Substitutions in a minibinder against a Pseudomonas DUF1353 protein

The target is a DUF1353 domain-containing protein from Pseudomonas, and the sequence used may represent one domain of it.

Target sequence: MAFHSDLVLRQSPTSRRWELAESLRYLTRDNRWAVVPAGYPASIVGPAPIVRAVILHRYLYAHLAQVFSKTEADRIFYRALQEGEVSRPVACAMWFGARVIGRCTWKRAGWAKRA

Starting minibinder, 94 residues: QEVVNIEAEDEDDFLLEFFEKVFDIIDEIVKKGKSAKFIVNVKSKVKVKKFEDFIKSELQFMAKTLDPDGKWEVELEIEDGDDSSRIEVEVIKL

Computed backbone of the complex, before any changes:
Amino acid sequence: MAFHSDLVLRQSPTSRRWELAESLRYLTRDNRWAVVPAGYPASIVGPAPIVRAVILHRYLYAHLAQVFSKTEADRIFYRALQEGEVSRPVACAMWFGARVIGRCTWKRAGWAKRA
Amino acid sequence: QEVVNIEAEDEDDFLLEFFEKVFDIIDEIVKKGKSAKFIVNVKSKVKVKKFEDFIKSELQFMAKTLDPDGKWEVELEIEDGDDSSRIEVEVIKL
């Protein structure tokens, strides 16, 4: 199990936005810790396994880029989804979107309009 | 003809390595607008033939996402060996 903590959320009393109530702790396969601190912003979009993976991924990009490359962060994202029993097709689709954010989103949006 | 080599310890490593490398190749193929074929050699004990339908579906989706105005078909030939597998990918412009 790579996650060593539960996803615990709270609504900030001042901003009324959702955030981590407790640190989110993740141990990589090569034994490096990624710890998202309590208070980090959370978006409540989807089931808990997806929410925790998204929070971790954003934190890796925003705050741990000196430790984890983009490729590593995207692989951690995929594995975090898999631990939450997100199916391989869905996890691959979410990984694909993360890898090609912007360009993939632009092409998909244009494709949907034309269809 | 481009040849790609990957190594993988498990099925998920294989899928991630495969799609990471193949994404760039398919992006280039659709930009050129011509059918092309490439080969992926997988150094692994993981048997990959079982993913054939999944891989085909994802590569077709990938080509359509990268070139929504184009019409593309993806064909695969997969051969599993003892310690390696060979995936032949043909991206066909219709």

The target site is mostly helical, comprising Thr71, Arg75, Tyr78, Arg79, Gln82, Arg88, Pro89, Cys92, Ala93, Trp95, Phe96 and Arg99, with Arg29 on a loop. All structures and binding changes here are computational predictions, not measurements. The starting design, which cannot be placed reliably on the target, is the first lead. Substitutions always refer to the binder.

Variant 1. Glu11Gln/Leu16Phe, both in helix 1, is predicted to bind worse than the starting design. It removes a negative charge and enlarges a hydrophobic side chain. Neither design has a dependable binding mode, so contacts cannot explain the difference. The start remains the current lead.

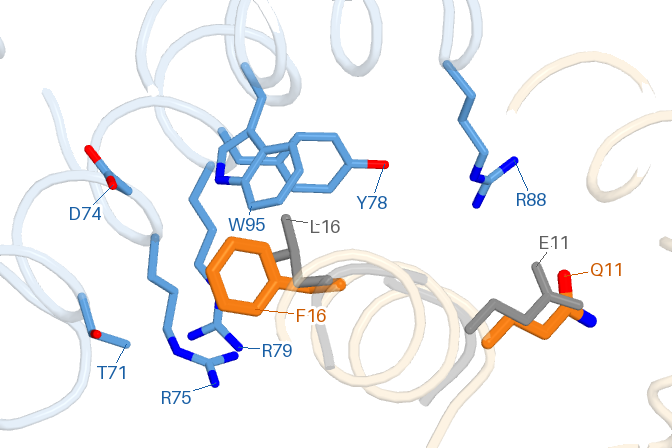
Glu11Gln/Leu16Phe near target Arg75, Tyr78, Arg88 and Trp95, with old side chains gray, new ones orange and target residues blue. Each close-up shows one of several predicted models, with close polar atoms joined by dashes; the text goes by what most predictions agree on, which may be fewer bonds.

Variant 2. Predicted affinity decreases with Leu16Asp/Asp67Glu. A helix 1 leucine becomes charged and a loop acid lengthens, but placement on the target stays uncertain and offers no explanation. Neither substitution is kept.

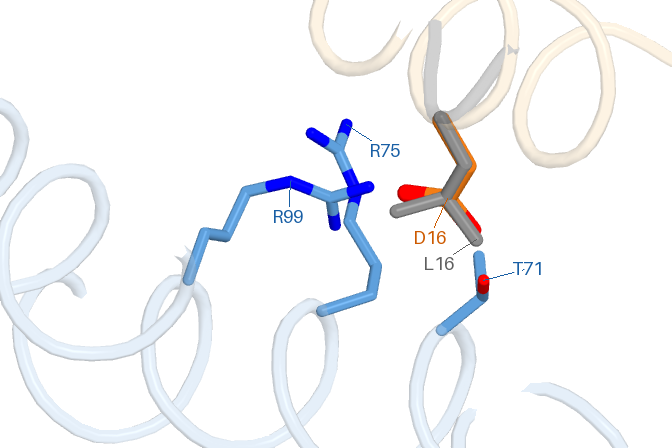
Leu16Asp near target Thr71, Arg75 and Arg99, with the old binder superimposed on the new pose.

Variant 3. Glu17Asp/Met62Gln is predicted to bind better and becomes the current lead. A defined interface now appears: Asp17 in helix 1 forms a salt bridge with target Arg75, and Gln62 in helix 2 rests against target Phe96. The shorter acid may position its charge well for the arginine, although the two substitutions cannot be separated here.

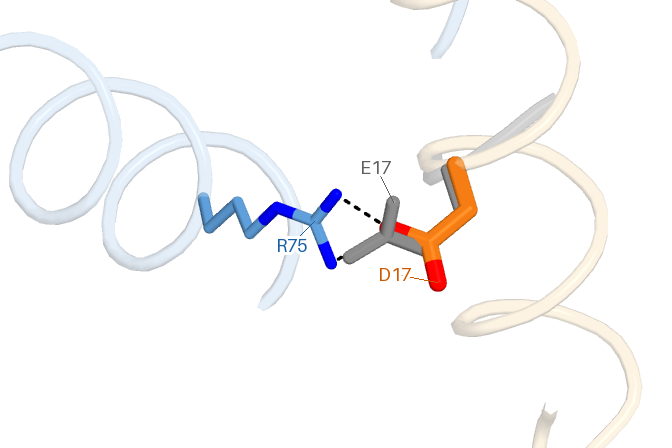
Glu17Asp beside target Arg75.

Variant 4. Asp13Tyr/Asp17Leu, in helix 1, is predicted to bind much worse. In the current lead, Asp13 pairs with target Arg29 and Arg79, and Asp17 with Arg75. Neither tyrosine nor leucine can form those salt bridges, which probably explains why the variant has no reliable placement. Both aspartates stay.

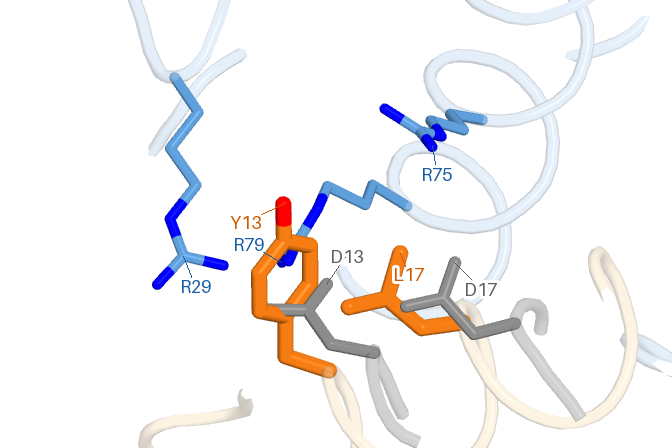
Asp13Tyr/Asp17Leu with target Arg29, Arg75 and Arg79.

Variant 5. With Phe54Leu/Glu58Met/Ala63Leu in helix 2, predicted affinity increases greatly. Leu54 keeps the phenylalanine's contacts with target Pro89 and Cys92 and adds Arg88. Glu58 had no consistent partner, whereas Met58 lies against target Cys92 and Phe96, a nonpolar surface likely to suit methionine better than an acid. Position 63 stays clear of the target. Elsewhere, binder Phe23 gains contact with target Trp95, and binder Thr65 with Val100. The credit belongs to the set, and all three substitutions enter the current lead.

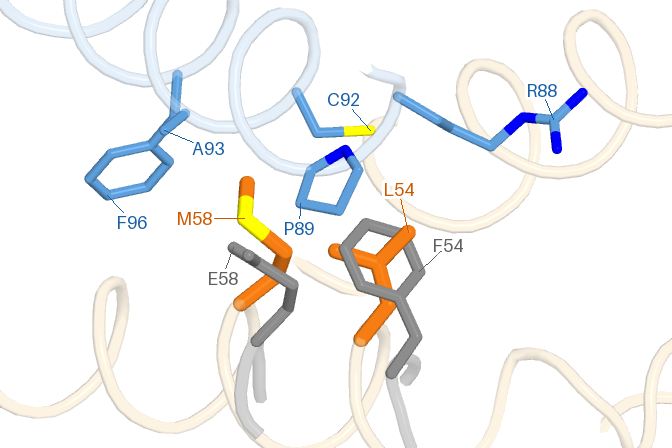
Phe54Leu and Glu58Met with target Arg88, Pro89, Cys92, Ala93 and Phe96.

Variant 6. Glu11Lys/Leu16Phe/Phe19Ile, all in helix 1, is predicted to be severely damaging and is dropped. In the current lead, Glu11 bridges to target Arg88, Leu16 sits against Arg75, Tyr78 and Trp95, and Phe19 also meets Trp95. The variant cannot be positioned with confidence. Lysine may repel Arg88, and the reshaped hydrophobic residues may fit poorly around Trp95, but their individual effects are unresolved.

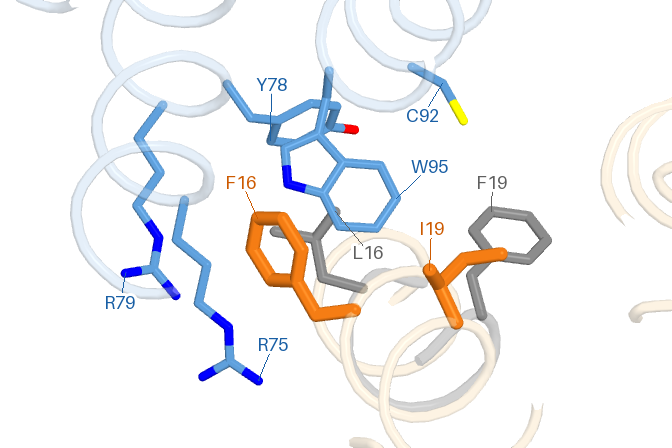
Leu16Phe and Phe19Ile with target Arg75, Tyr78, Arg79, Cys92 and Trp95.

Variant 7. Ile6Val/Glu11Asp is predicted to bind worse. Position 6, in strand 1, has no regular target contact with either residue. In helix 1, the salt bridge from Glu11 to target Arg88 dwindles to a marginal contact, suggesting that aspartate is too short. Binder Thr65 gains contact with target Phe96, but the current lead stands.

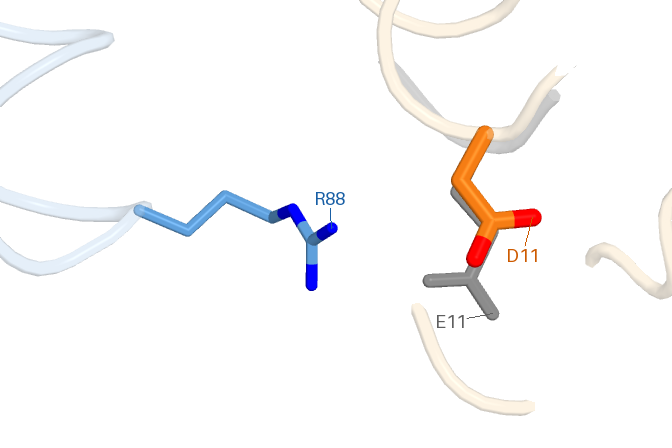
Glu11Asp beside target Arg88.

Variant 8. Predicted affinity decreases sharply with Asp10Thr/Asp17Gly/Glu20Gln, which is not kept. Loop position 10 loses its salt bridges to target Arg29 and Arg79, and Gly17 in helix 1 only grazes Arg75. Further along that helix, Gln20 retains contact with target Trp95 but trades a salt bridge to Arg99 for a hydrogen bond to Arg75. Binder Leu15 and Leu54 also leave target Arg88, while Glu11 gains packing against it. Removing so much negative charge opposite an arginine-rich surface is the likely cost.

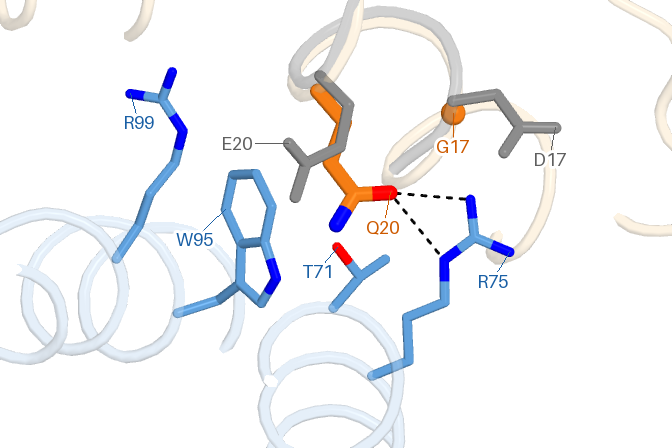
Asp17Gly and Glu20Gln with target Thr71, Arg75, Trp95 and Arg99.

Variant 9. Asp12Phe/Asp13Ala/Asp24Glu, in helix 1, is predicted to bind far worse. Asp12 in the current lead hydrogen-bonds to target Tyr78 and Gln82, lies against Tyr78 and pairs with Arg88. Asp13 bridges to Arg29 and Arg79, while Asp24 only brushes Arg99. The variant has no trustworthy binding mode, plausibly because phenylalanine and alanine cannot sustain this polar network. The current lead is unchanged.

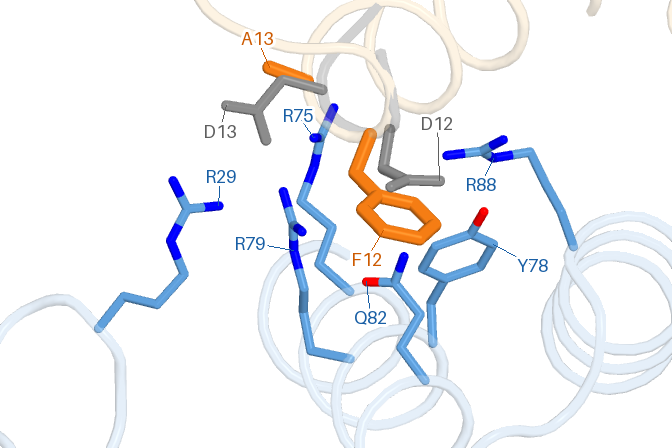
Asp12Phe and Asp13Ala near target Arg29, Tyr78, Arg79, Gln82 and Arg88, with the variant superimposed on the earlier design's pose.

Variant 10. Leu54Val/Met58Gln, in helix 2, is predicted to be damaging. Leu54 spans target Arg88, Pro89 and Cys92, whereas the shorter valine scarcely reaches Pro89. The more polar Gln58 keeps Cys92 but loses Phe96. Binder Phe19, Phe61 and Thr65 gain contacts, while Phe23 loses target Trp95 and Arg99 and Leu15 loses Arg88. Poorer coverage of the nonpolar patch may account for the decline. Leu54 and Met58 are retained.

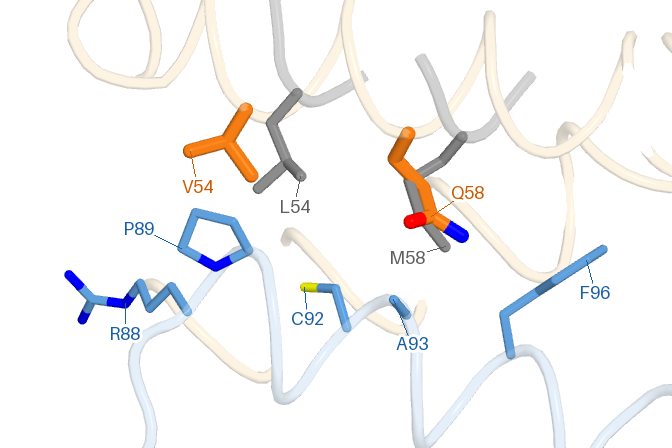
Leu54Val/Met58Gln with target Arg88, Pro89, Cys92, Ala93 and Phe96.

Variant 11. Asp24Glu/Phe61Leu is predicted to be advantageous and becomes the current lead. In helix 1, Glu24 lacks even the faint contact that aspartate made with target Arg99. In helix 2, Leu61 meets target Phe96 as phenylalanine did, and binder Thr65 loses Val100. These contacts do not explain the gain. Since Asp24Glu is compatible with an improvement, the losses at positions 12 and 13 look the likelier cause of variant 9's result.

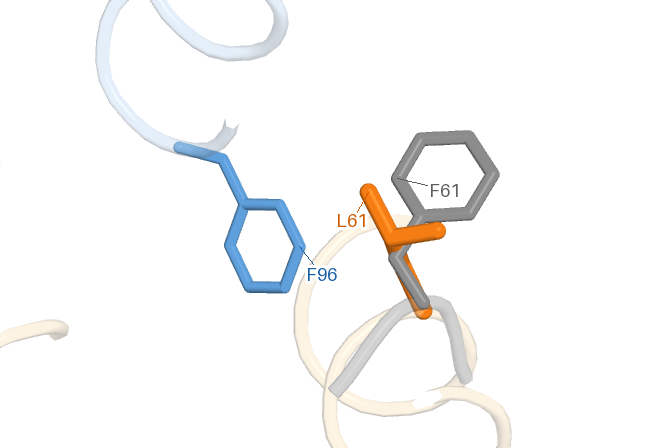
Phe61Leu beside target Phe96.

Variant 12. Glu11Asp/Phe23Tyr, in helix 1, is predicted to bind worse and is set aside. Asp11 again fails to keep the salt bridge to target Arg88. Phe23 touches target Trp95, Phe96 and Arg99, whereas Tyr23 meets Phe96 and Val100, and binder Met58 gains Ala93. The echo of variant 7 points toward the shortened acid, without isolating it.

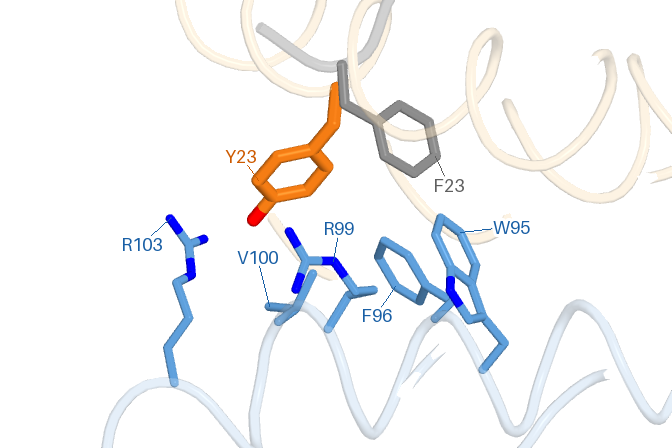
Phe23Tyr with target Trp95, Phe96, Arg99, Val100 and Arg103.

Variant 13. Ala36Ser/Asp53Lys is predicted to be tolerated, with essentially no change. Neither position 36 in strand 2 nor position 53 in helix 2 engages the target consistently, before or after. That probably explains why even a charge reversal matters little. The current lead stays.

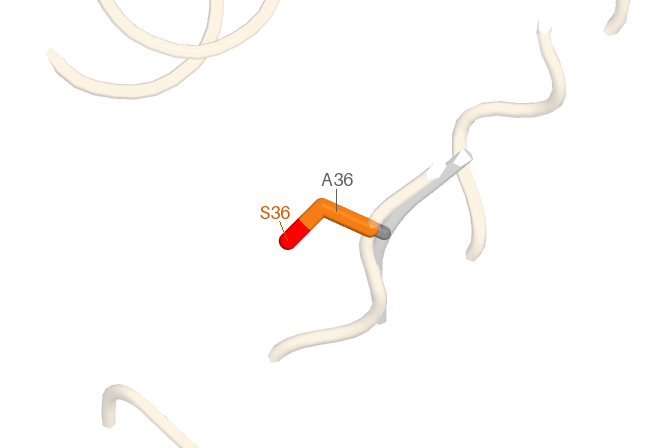
Ala36Ser, with no target residue close enough to be drawn.

Variant 14. Predicted affinity holds about level with Phe23Tyr/Gln62Met, which is not adopted. Tyr23 in helix 1 keeps target Phe96 but loses Trp95 and Arg99. Met62 in helix 2 contacts Phe96 as glutamine did, while binder Phe19 gains target Cys92 and Met58 gains Ala93. Restoring the original methionine at little apparent cost hints that Glu17Asp mattered more in variant 3, though the surrounding sequence now differs.

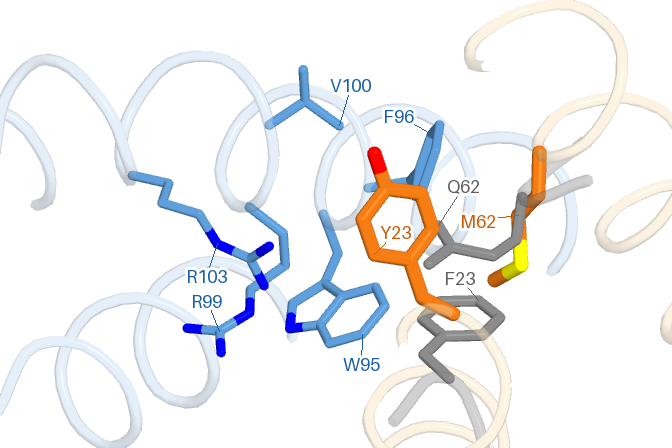
Phe23Tyr/Gln62Met with target Trp95, Phe96, Arg99, Val100 and Arg103.

Variant 15. Asp17Tyr/Phe23Asp/Met58Leu is predicted to bind much worse. In helix 1, Tyr17 leans against target Arg75 without the salt bridge, and Asp23 exchanges aromatic packing for salt bridges to Arg99 and Arg103. Leu58 in helix 2 keeps target Phe96 but loses Cys92. Binder Asp10 loses its bridges to Arg29 and Arg79, and Leu16 leaves Arg75. Binder Asp27 gains a bridge to Arg103, and Phe19 and Thr65 gain packing, but the new contacts apparently cannot replace the old. The variant is dropped.

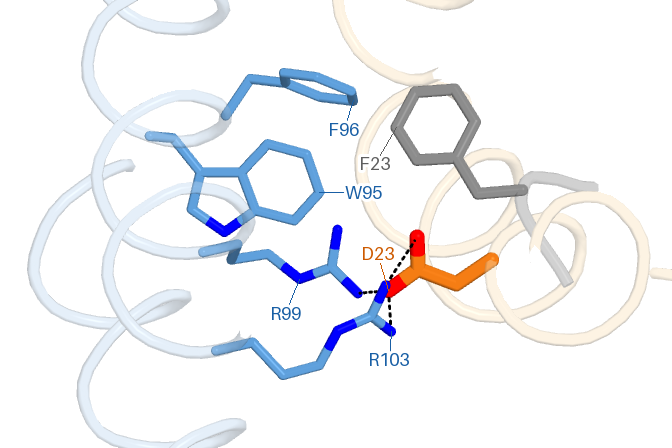
Phe23Asp with target Trp95, Phe96, Arg99 and Arg103.

Variant 16. Glu9Asp/Phe23Tyr is predicted to bind about as well as the current lead, which is retained. Loop position 9 loses its salt bridge to target Arg29, perhaps cheaply because binder Asp10 and Asp13 also pair with that arginine. Tyr23 in helix 1 again trades target Trp95 and Arg99 for Val100 while keeping Phe96. Binder Met58 gains Ala93, and Leu15 loses Arg88. A second neutral result with Tyr23 strengthens the suspicion that Glu11Asp caused the decline in variant 12.

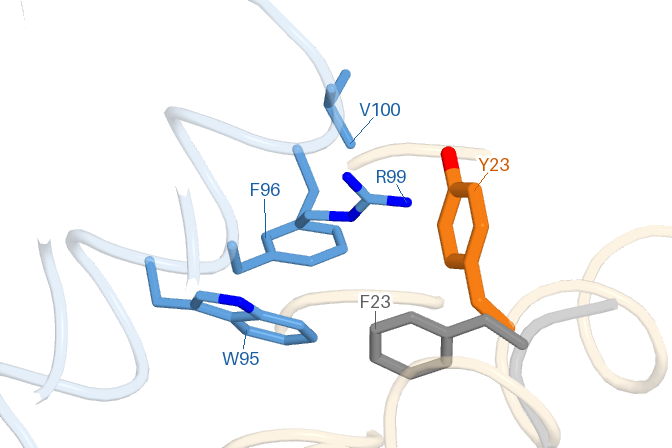
Phe23Tyr with target Trp95, Phe96, Arg99 and Val100.

The best design overall is variant 11, carrying Glu17Asp/Asp24Glu/Phe54Leu/Glu58Met/Phe61Leu/Met62Gln/Ala63Leu. It has a confidently modelled interface and is predicted to bind far better than the start.

Final sequence: QEVVNIEAEDEDDFLLDFFEKVFEIIDEIVKKGKSAKFIVNVKSKVKVKKFEDLIKSMLQLQLKTLDPDGKWEVELEIEDGDDSSRIEVEVIKL

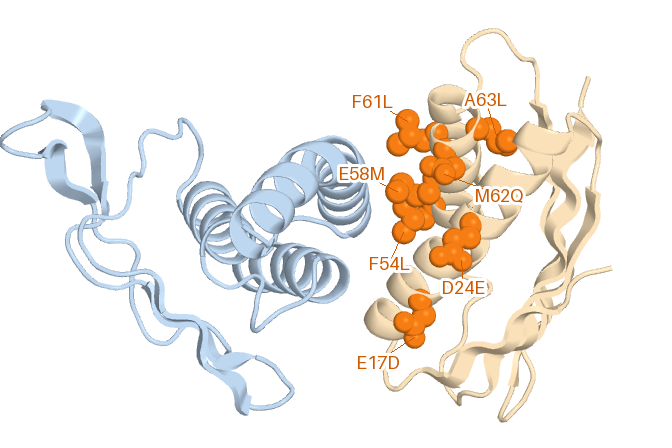
The final complex, with the target pale blue, the binder pale orange and side chains that differ from the start as orange spheres.

The predictions favor a binder that meets the target's arginines with acids along helix 1 and the preceding loop. Binder Asp10 and Asp13 pair with target Arg29 and Arg79, Asp17 and Glu20 with Arg75, and Glu11 and Asp12 with Arg88. Asp12 also hydrogen-bonds to Tyr78 and Gln82. Length seems to matter as well as charge, with glutamate favored at position 11 and aspartate at 17, while position 9 appears more forgiving.

Alongside these acids, the predictions favor nonpolar coverage of target Pro89, Cys92, Trp95 and Phe96. Binder Leu16, Phe19 and Phe23 gather around Trp95, Leu54 and Met58 cover Cys92 and its neighbors, and Leu61, Gln62 and Thr65 border Phe96. Tyrosine at 23 and methionine at 62 appear acceptable.

The changes to avoid, judged from combined substitutions, are neutralizing the acids at positions 10 to 13, 17 and 20, shortening or reversing the charge of Glu11, placing an acid at 23, and making position 54 smaller than leucine or position 58 polar.